# Side-chain replacements in a minibinder against an HD domain-containing protein

Our target is an HD domain-containing protein, with this sequence: MNIDIANVLATMINYEQGCPHRVNHFLKVHSFARIIGEAEGLNSSEQYILEVAAAMHDCGIRASLLKHGYYNGKMQEEEGPAVAEKMMLELGMEEAIRDRVNFLIGHHHTYTNIDGSDYRILVEADFLVNIYEDELSADAIESVKEKYFITKKGREILTSLYQMPNEAGI

We start from this minibinder: GPITREELERLSREELFELYRRAYDAMIFEHGEGLGPSVREFREKSKEEMVEFLEKEYEWARSNPPYQDIAEKMRELLHE

Predicted complex (target, then binder):
Amino acid sequence: MNIDIANVLATMINYEQGCPHRVNHFLKVHSFARIIGEAEGLNSSEQYILEVAAAMHDCGIRASLLKHGYYNGKMQEEEGPAVAEKMMLELGMEEAIRDRVNFLIGHHHTYTNIDGSDYRILVEADFLVNIYEDELSADAIESVKEKYFITKKGREILTSLYQMPNEAGI
Amino acid sequence: GPITREELERLSREELFELYRRAYDAMIFEHGEGLGPSVREFREKSKEEMVEFLEKEYEWARSNPPYQDIAEKMRELLHE
Repeated sequence: MNIDIANVLATMINYEQGCPHRVNHFLKVHSFARIIGEAEGLNSSEQYILEVAAAMHDCGIRASLLKHGYYNGKMQEEEGPAVAEKMMLELGMEEAIRDRVNFLIGHHHTYTNIDGSDYRILVEADFLVNIYEDELSADAIESVKEKYFITKKGREILTSLYQMPNEAGI
Repeated sequence: GPITREELERLSREELFELYRRAYDAMIFEHGEGLGPSVREFREKSKEEMVEFLEKEYEWARSNPPYQDIAEKMRELLHE
């Protein structure tokens, strides 16, 4: 029996102590990933893997800062899997789950050669949060949508939030 | 020539931020990969931290094929 996602999120909140913006980031990514994954009909194993990966995807940032004094997307992908593996082992997760979650974490800033719906949805969910946090322009949003948004639900969410008029102006 | 730390230190915080944003966009558009910190996280850095990040990212990019185009883009943007 897999540990509940709430406990995975609580573990990550503890791991990211002192950094509320990273906690708020992964909570939002997890919420979008869950919404899109359920709407796209992922099986229970795929959905669980996706949600764990969404919760843990940025865990390499702290390790990269400690080891290298800064970070970039590649450093996160290099450092994240070992951090996640340790936490997932402590949480009692099965090897097949850990292997796929580590793969997703190790590729979550790589937007080419996406090999599964879990990976696609993680990328889309992270972009939805980054569009807001990074204040992307309308042109950049359209480019990201055309290049990287494949799922029906992910495209619906992006379109609804950024590409429709606000009828009430509120 | 290559970007120097002194060149980066002469930039304002706003110019450093714009260099970061354009490098971020270039990495996404050319390689389909993220650059690293979010815009919010980068905006919260001190000027010294911004300079340090951009210097290290430039050095990494120009030393790691296929990312040398990103390093060249950063150099071009610095000289706009």

Every structure and every effect described here comes from a computed prediction of the interface, and none is measured.

1. We begin with E57A, in the binder's fourth helix, and the modelled interface improves greatly. The glutamate makes a hydrogen bond to target N72, whereas the alanine rests against target Y70. Further away, binder D25 gains hydrogen bonds to target S137, and binder I28 trades its contacts with target F127 and Y148 for L136. The bond between the backbones of binder G32 and target Y111 is lost. A small nonpolar side chain may let this helix settle against the tyrosine ring, with the rest of the binder adjusting around it. This mutant becomes the incumbent, the best design so far and the one we build on.

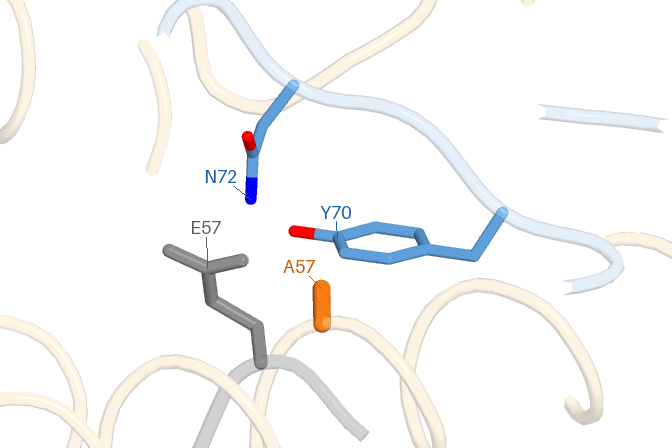
The E57A replacement, with the old side chain in gray, the new one in orange, and target Y70 and N72 in blue. In every panel, a dashed line is a polar contact in that particular model; some don't hold up in repeat predictions, and the text doesn't count them.

2. With V39N, in the third helix, computed binding goes down sharply. The valine lies against target D134 and E135, while its backbone bonds to E133 and D134. Asparagine offers a hydrogen bond to the backbone of D134 in place of all that. Binder D25 also loses its bonds to target S137, and binder R40 its bond to target Y132. Although the target is acidic here, it seems to favor a compact nonpolar group against the carbon atoms of those residues. We keep the valine.

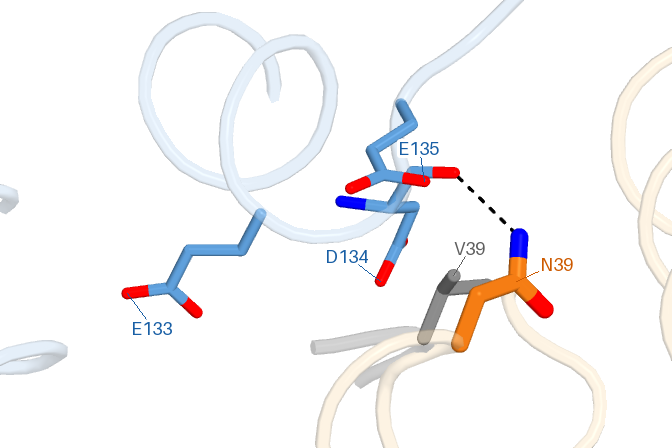
V39N beside target E133, D134 and E135.

3. The A57W mutant gives a large predicted loss. Where alanine sits against target Y70, tryptophan finds no stable partner. Binder E33 loses its salt bridge to target K74, and the backbones of binder G32 and L35 lose hydrogen bonds to target Y111 and Y70. New contacts, from binder R21 to target E135 and binder E41 to target Y71, do not compensate. The indole is probably too bulky for this spot, and the incumbent stands.

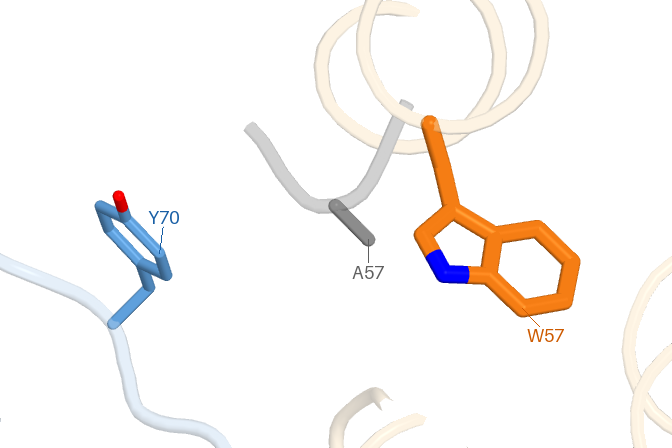
A57W shown with target Y70.

4. In the second helix, D25I is predicted to diminish binding severely. The aspartate forms hydrogen bonds with both the side chain and the backbone of target S137, which an isoleucine side chain cannot do. The mutant cannot be placed reliably on the target, so we have no new contacts to inspect. Loss of a polar anchor is a reasonable inference, though it rests on the old contacts alone. D25 stays.

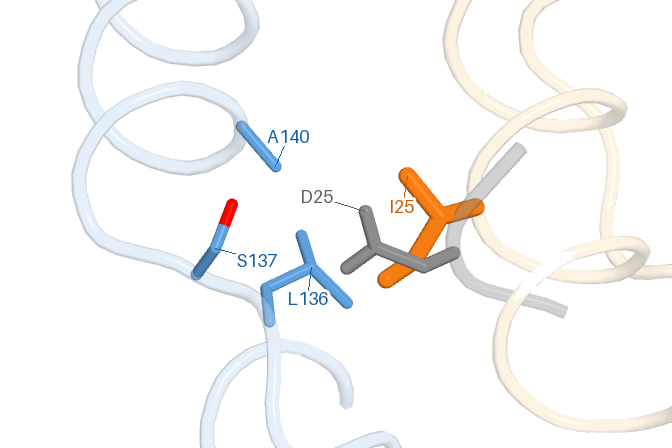
The site of D25I, with target L136, S137 and A140.

5. Further along that helix we make H31Y, and computed binding goes up. The histidine only grazes target Y111 and Y148. With tyrosine in its place, the backbone at this position forms a hydrogen bond to target Y148. Notice that the new hydroxyl does not make this bond. The larger ring may help indirectly, by holding the end of the helix in a suitable position. The incumbent now carries E57A and H31Y.

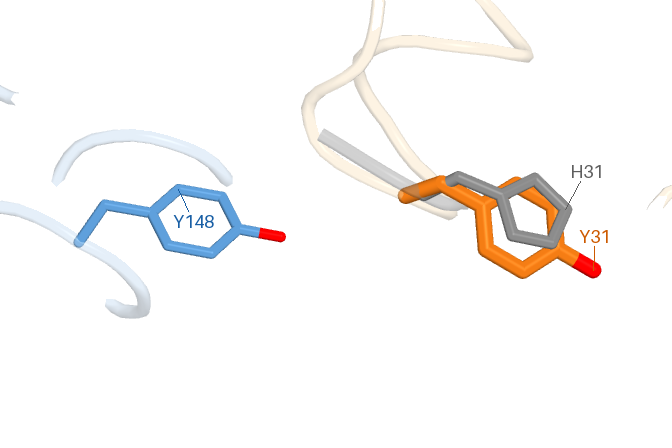
H31Y next to target Y148.

6. Next door, E30F leaves predicted binding about where it was. Glutamate and phenylalanine alike make only glancing contact with target K147. We might expect an acid near a lysine to matter, but the model shows no salt bridge to lose, and the ring finds no real surface to cover. We do not carry the replacement forward.

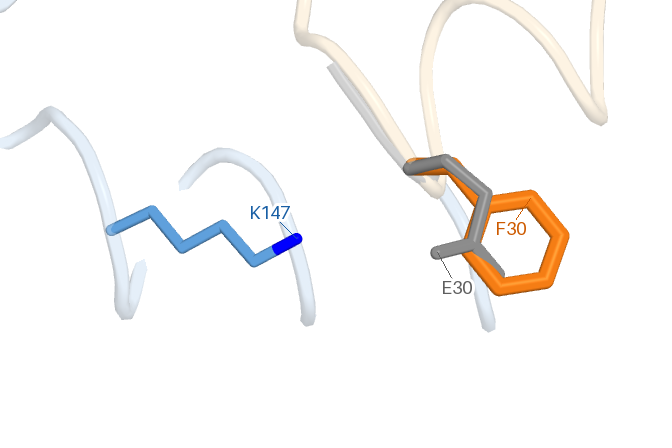
E30F in relation to target K147.

7. The F53Y mutant, in the fourth helix, has no appreciable effect on computed binding. Either ring lies against target Y70, and the added hydroxyl reaches the backbone of target Y71. In the binder's loop, the G36 backbone gains a hydrogen bond to target Y71 while the L35 backbone loses its bond to Y70. These changes may offset each other, with the shared aromatic contact doing most of the work. The incumbent keeps F53.

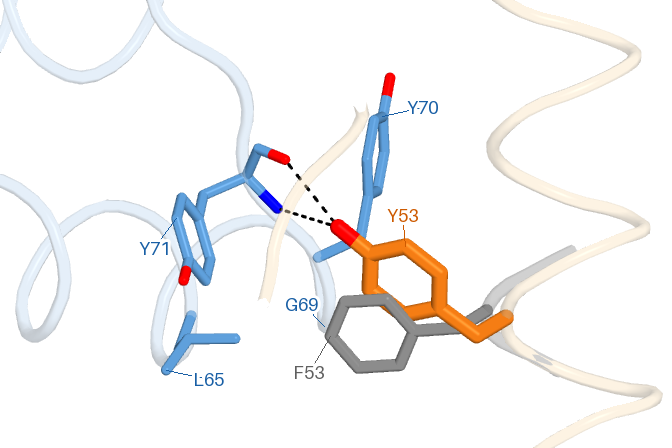
F53Y among target L65, G69, Y70 and Y71.

8. Now we try Y31V, and this mutant is predicted to bind much more weakly. The backbone hydrogen bond to target Y148 disappears, and valine merely brushes target Y111 and Y148. Target K74 also loses its salt bridge with binder E33 and its contact with binder W60. A short, beta-branched residue is less suited to a helix and may fail to support the following loop as the tyrosine does. Y31 remains.

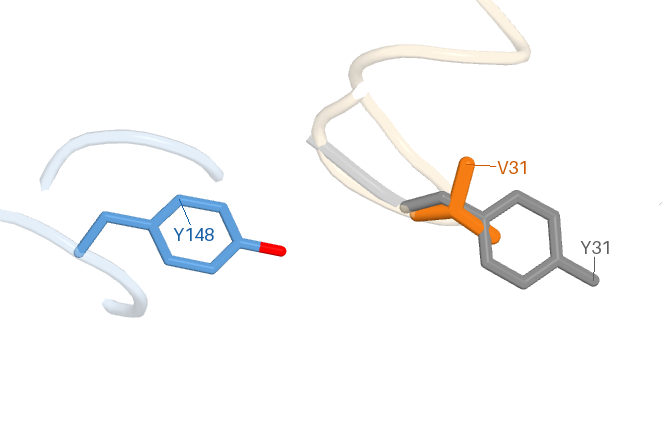
Y31V viewed with target Y148.

9. With A57F, the modelled interface deteriorates badly. The alanine's contact with target Y70 goes, phenylalanine makes no lasting contact of its own, and the binder shifts on the target. Binder R21 and Y24 now meet target E135 and L136, respectively. However, binder Y24 loses its hydrogen bond to target D134, binder G32 its bond to target Y111, and binder E33 its salt bridge to target K74. Together with the tryptophan mutant, this suggests there is no room for a ring here. We stay with alanine.

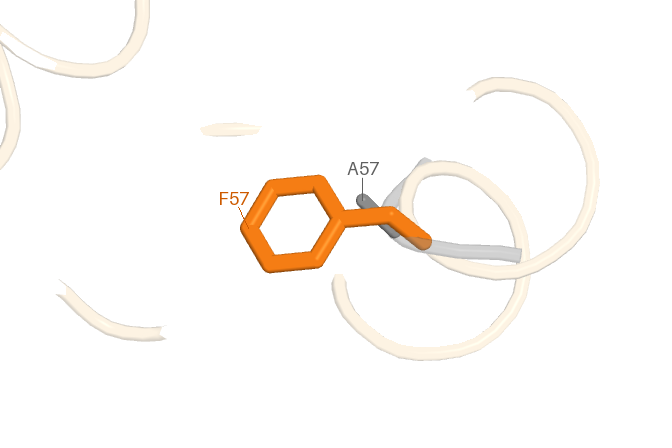
A57F with the old binder laid onto the new pose, and no target residue close enough to be drawn.

10. The K56R replacement, also in the fourth helix, is essentially neutral in the prediction. Lysine leans on target Y70 and donates a hydrogen bond to the backbone of target H68. Arginine keeps the Y70 contact without that bond. The bond therefore seems to add little, and either long side chain can lie along the ring. The incumbent is unchanged.

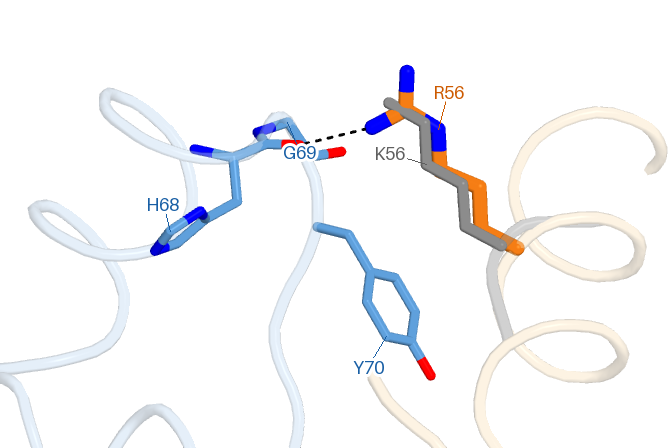
K56R alongside target H68, G69 and Y70.

11. In the loop between the second and third helices, G34P is predicted to boost binding. Glycine has no side chain and scarcely reaches target N72 and G73. Proline fits against target G73 and H109. Its ring supplies nonpolar surface and also restricts the backbone, so the benefit could come from closer packing, a stiffer loop or both. G34P joins E57A and H31Y in the incumbent.

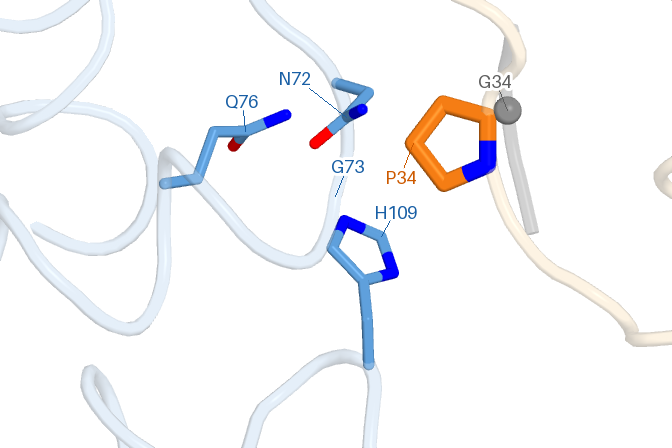
G34P with target N72, G73, Q76 and H109.

12. Moving to the third helix, we find that computed binding holds steady with R40K. Lysine preserves the salt bridge to target E135, the packing against Y132 and E133, and the hydrogen bond between this residue's backbone and that of E133. It gives up arginine's bond to the backbone of Y132 and its packing against E135. Those extra contacts appear dispensable, but without a gain we keep R40.

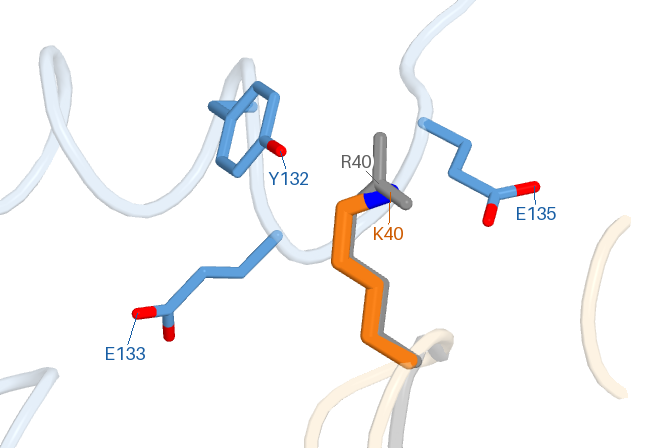
R40K facing target Y132, E133 and E135.

13. The R21K mutant, in the second helix, is predicted to bind about as well as the incumbent. Arginine makes only marginal contact with target E135, whereas lysine forms a salt bridge with it. The contacts alone do not explain why this brings no benefit. Perhaps pairing the charges only just repays the cost of taking them out of water. R21 is retained.

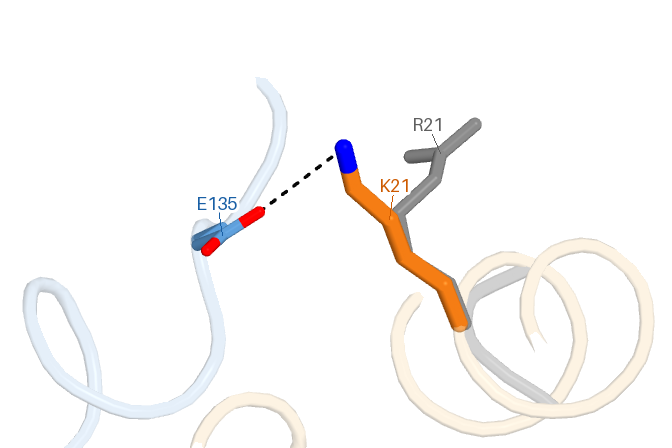
R21K near target E135.

14. For V39Y we see a large predicted loss. Like valine, tyrosine lies against target D134 and E135 and bonds to D134 through its backbone, and it adds a hydrogen bond to the backbone of D134. Binder F29 and E41 also gain contacts with target A140 and Y71. The cost appears next door, where binder S38 comes away from target E133 and binder R40 from target Y132. The large ring may keep this stretch from seating properly, although the local contacts give little warning of so steep a drop. Valine stays in place.

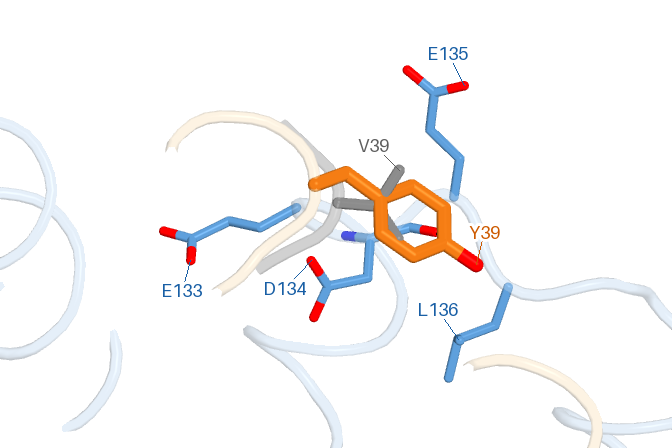
V39Y with target E133, D134, E135 and L136.

15. With E30N, the modelled interface is neither clearly better nor clearly worse. Asparagine, like glutamate, hardly engages target K147. Elsewhere, binder K56 picks up a hydrogen bond to the backbone of target G69, to no evident effect. Acidic, aromatic and neutral polar residues all behave alike here, which suggests a position at the margin of the interface. We leave E30 as it is.

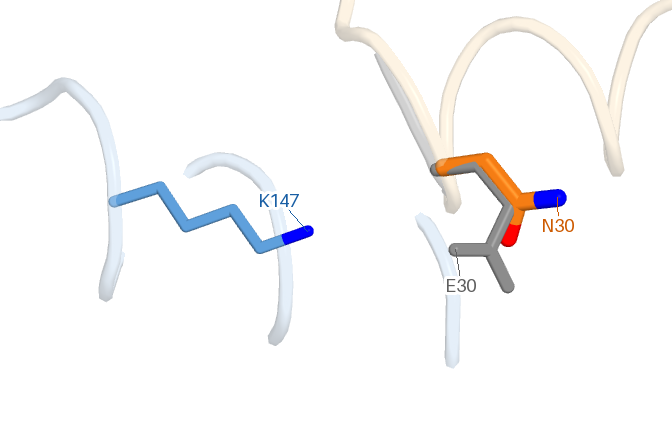
E30N shown with target K147.

16. The R40A replacement makes little difference to computed binding. Alanine gives up the salt bridge to target E135, the hydrogen bond to Y132 and the packing against Y132, E133 and E135. Only the bond between its backbone and that of target E133 survives. Binder S38 also leaves target E133, while binder F29 reaches target A140. Since arginine, lysine and alanine all share the backbone bond, the main chain may be what matters here. This also tells us that the contacts lost at binder S38 and R40 are unlikely to explain the V39Y result by themselves. The incumbent stands.

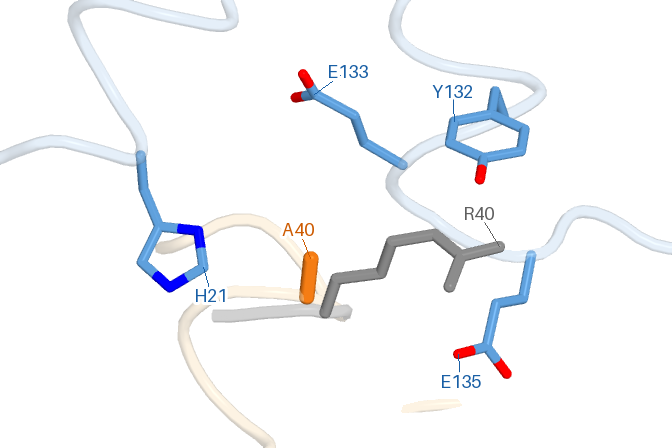
R40A with target H21, Y132, E133 and E135.

The best design of the series carries E57A, H31Y and G34P. Its interface is modelled with confidence, and it is predicted to bind far more tightly than the starting design.

Here is its sequence: GPITREELERLSREELFELYRRAYDAMIFEYGEPLGPSVREFREKSKEEMVEFLEKAYEWARSNPPYQDIAEKMRELLHE

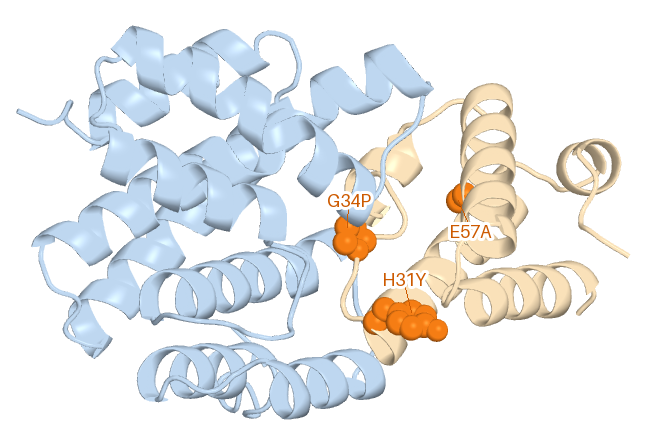
The whole final complex, with the target in pale blue, the binder in pale orange, and the side chains introduced by E57A, H31Y and G34P as orange spheres.

So what does this target want from a binder? Around target Y70, the predictions favor a small nonpolar residue at binder position 57, where alanine does far better than glutamate, phenylalanine or tryptophan. Binder F53, K56 and W60 gather around the same tyrosine, with tyrosine acceptable at 53 and arginine at 56. Along the target's stretch from E133 to S137, they favor a compact valine at binder position 39 and a hydrogen-bonding aspartate at 25. Binder Y24, I28 and R43 also contact this stretch, although no replacement tests them.

At the end of the binder's second helix and in the loop that follows, the predictions favor tyrosine at 31, near target Y148, and proline at 34, against target G73 and H109. The salt bridge from binder E33 to target K74 looks worth preserving, since several of the poorest mutants lose it, but that evidence is indirect. Binder positions 21, 30 and 40 tolerate the replacements tried. The things to avoid, by these predictions, are bulk or an acid at 57, a polar amide or large ring at 39, and a branched hydrophobic residue at 25 or 31. An added hydrogen bond or salt bridge is no guarantee of a predicted gain, and a side chain that fits its space seems to count for more.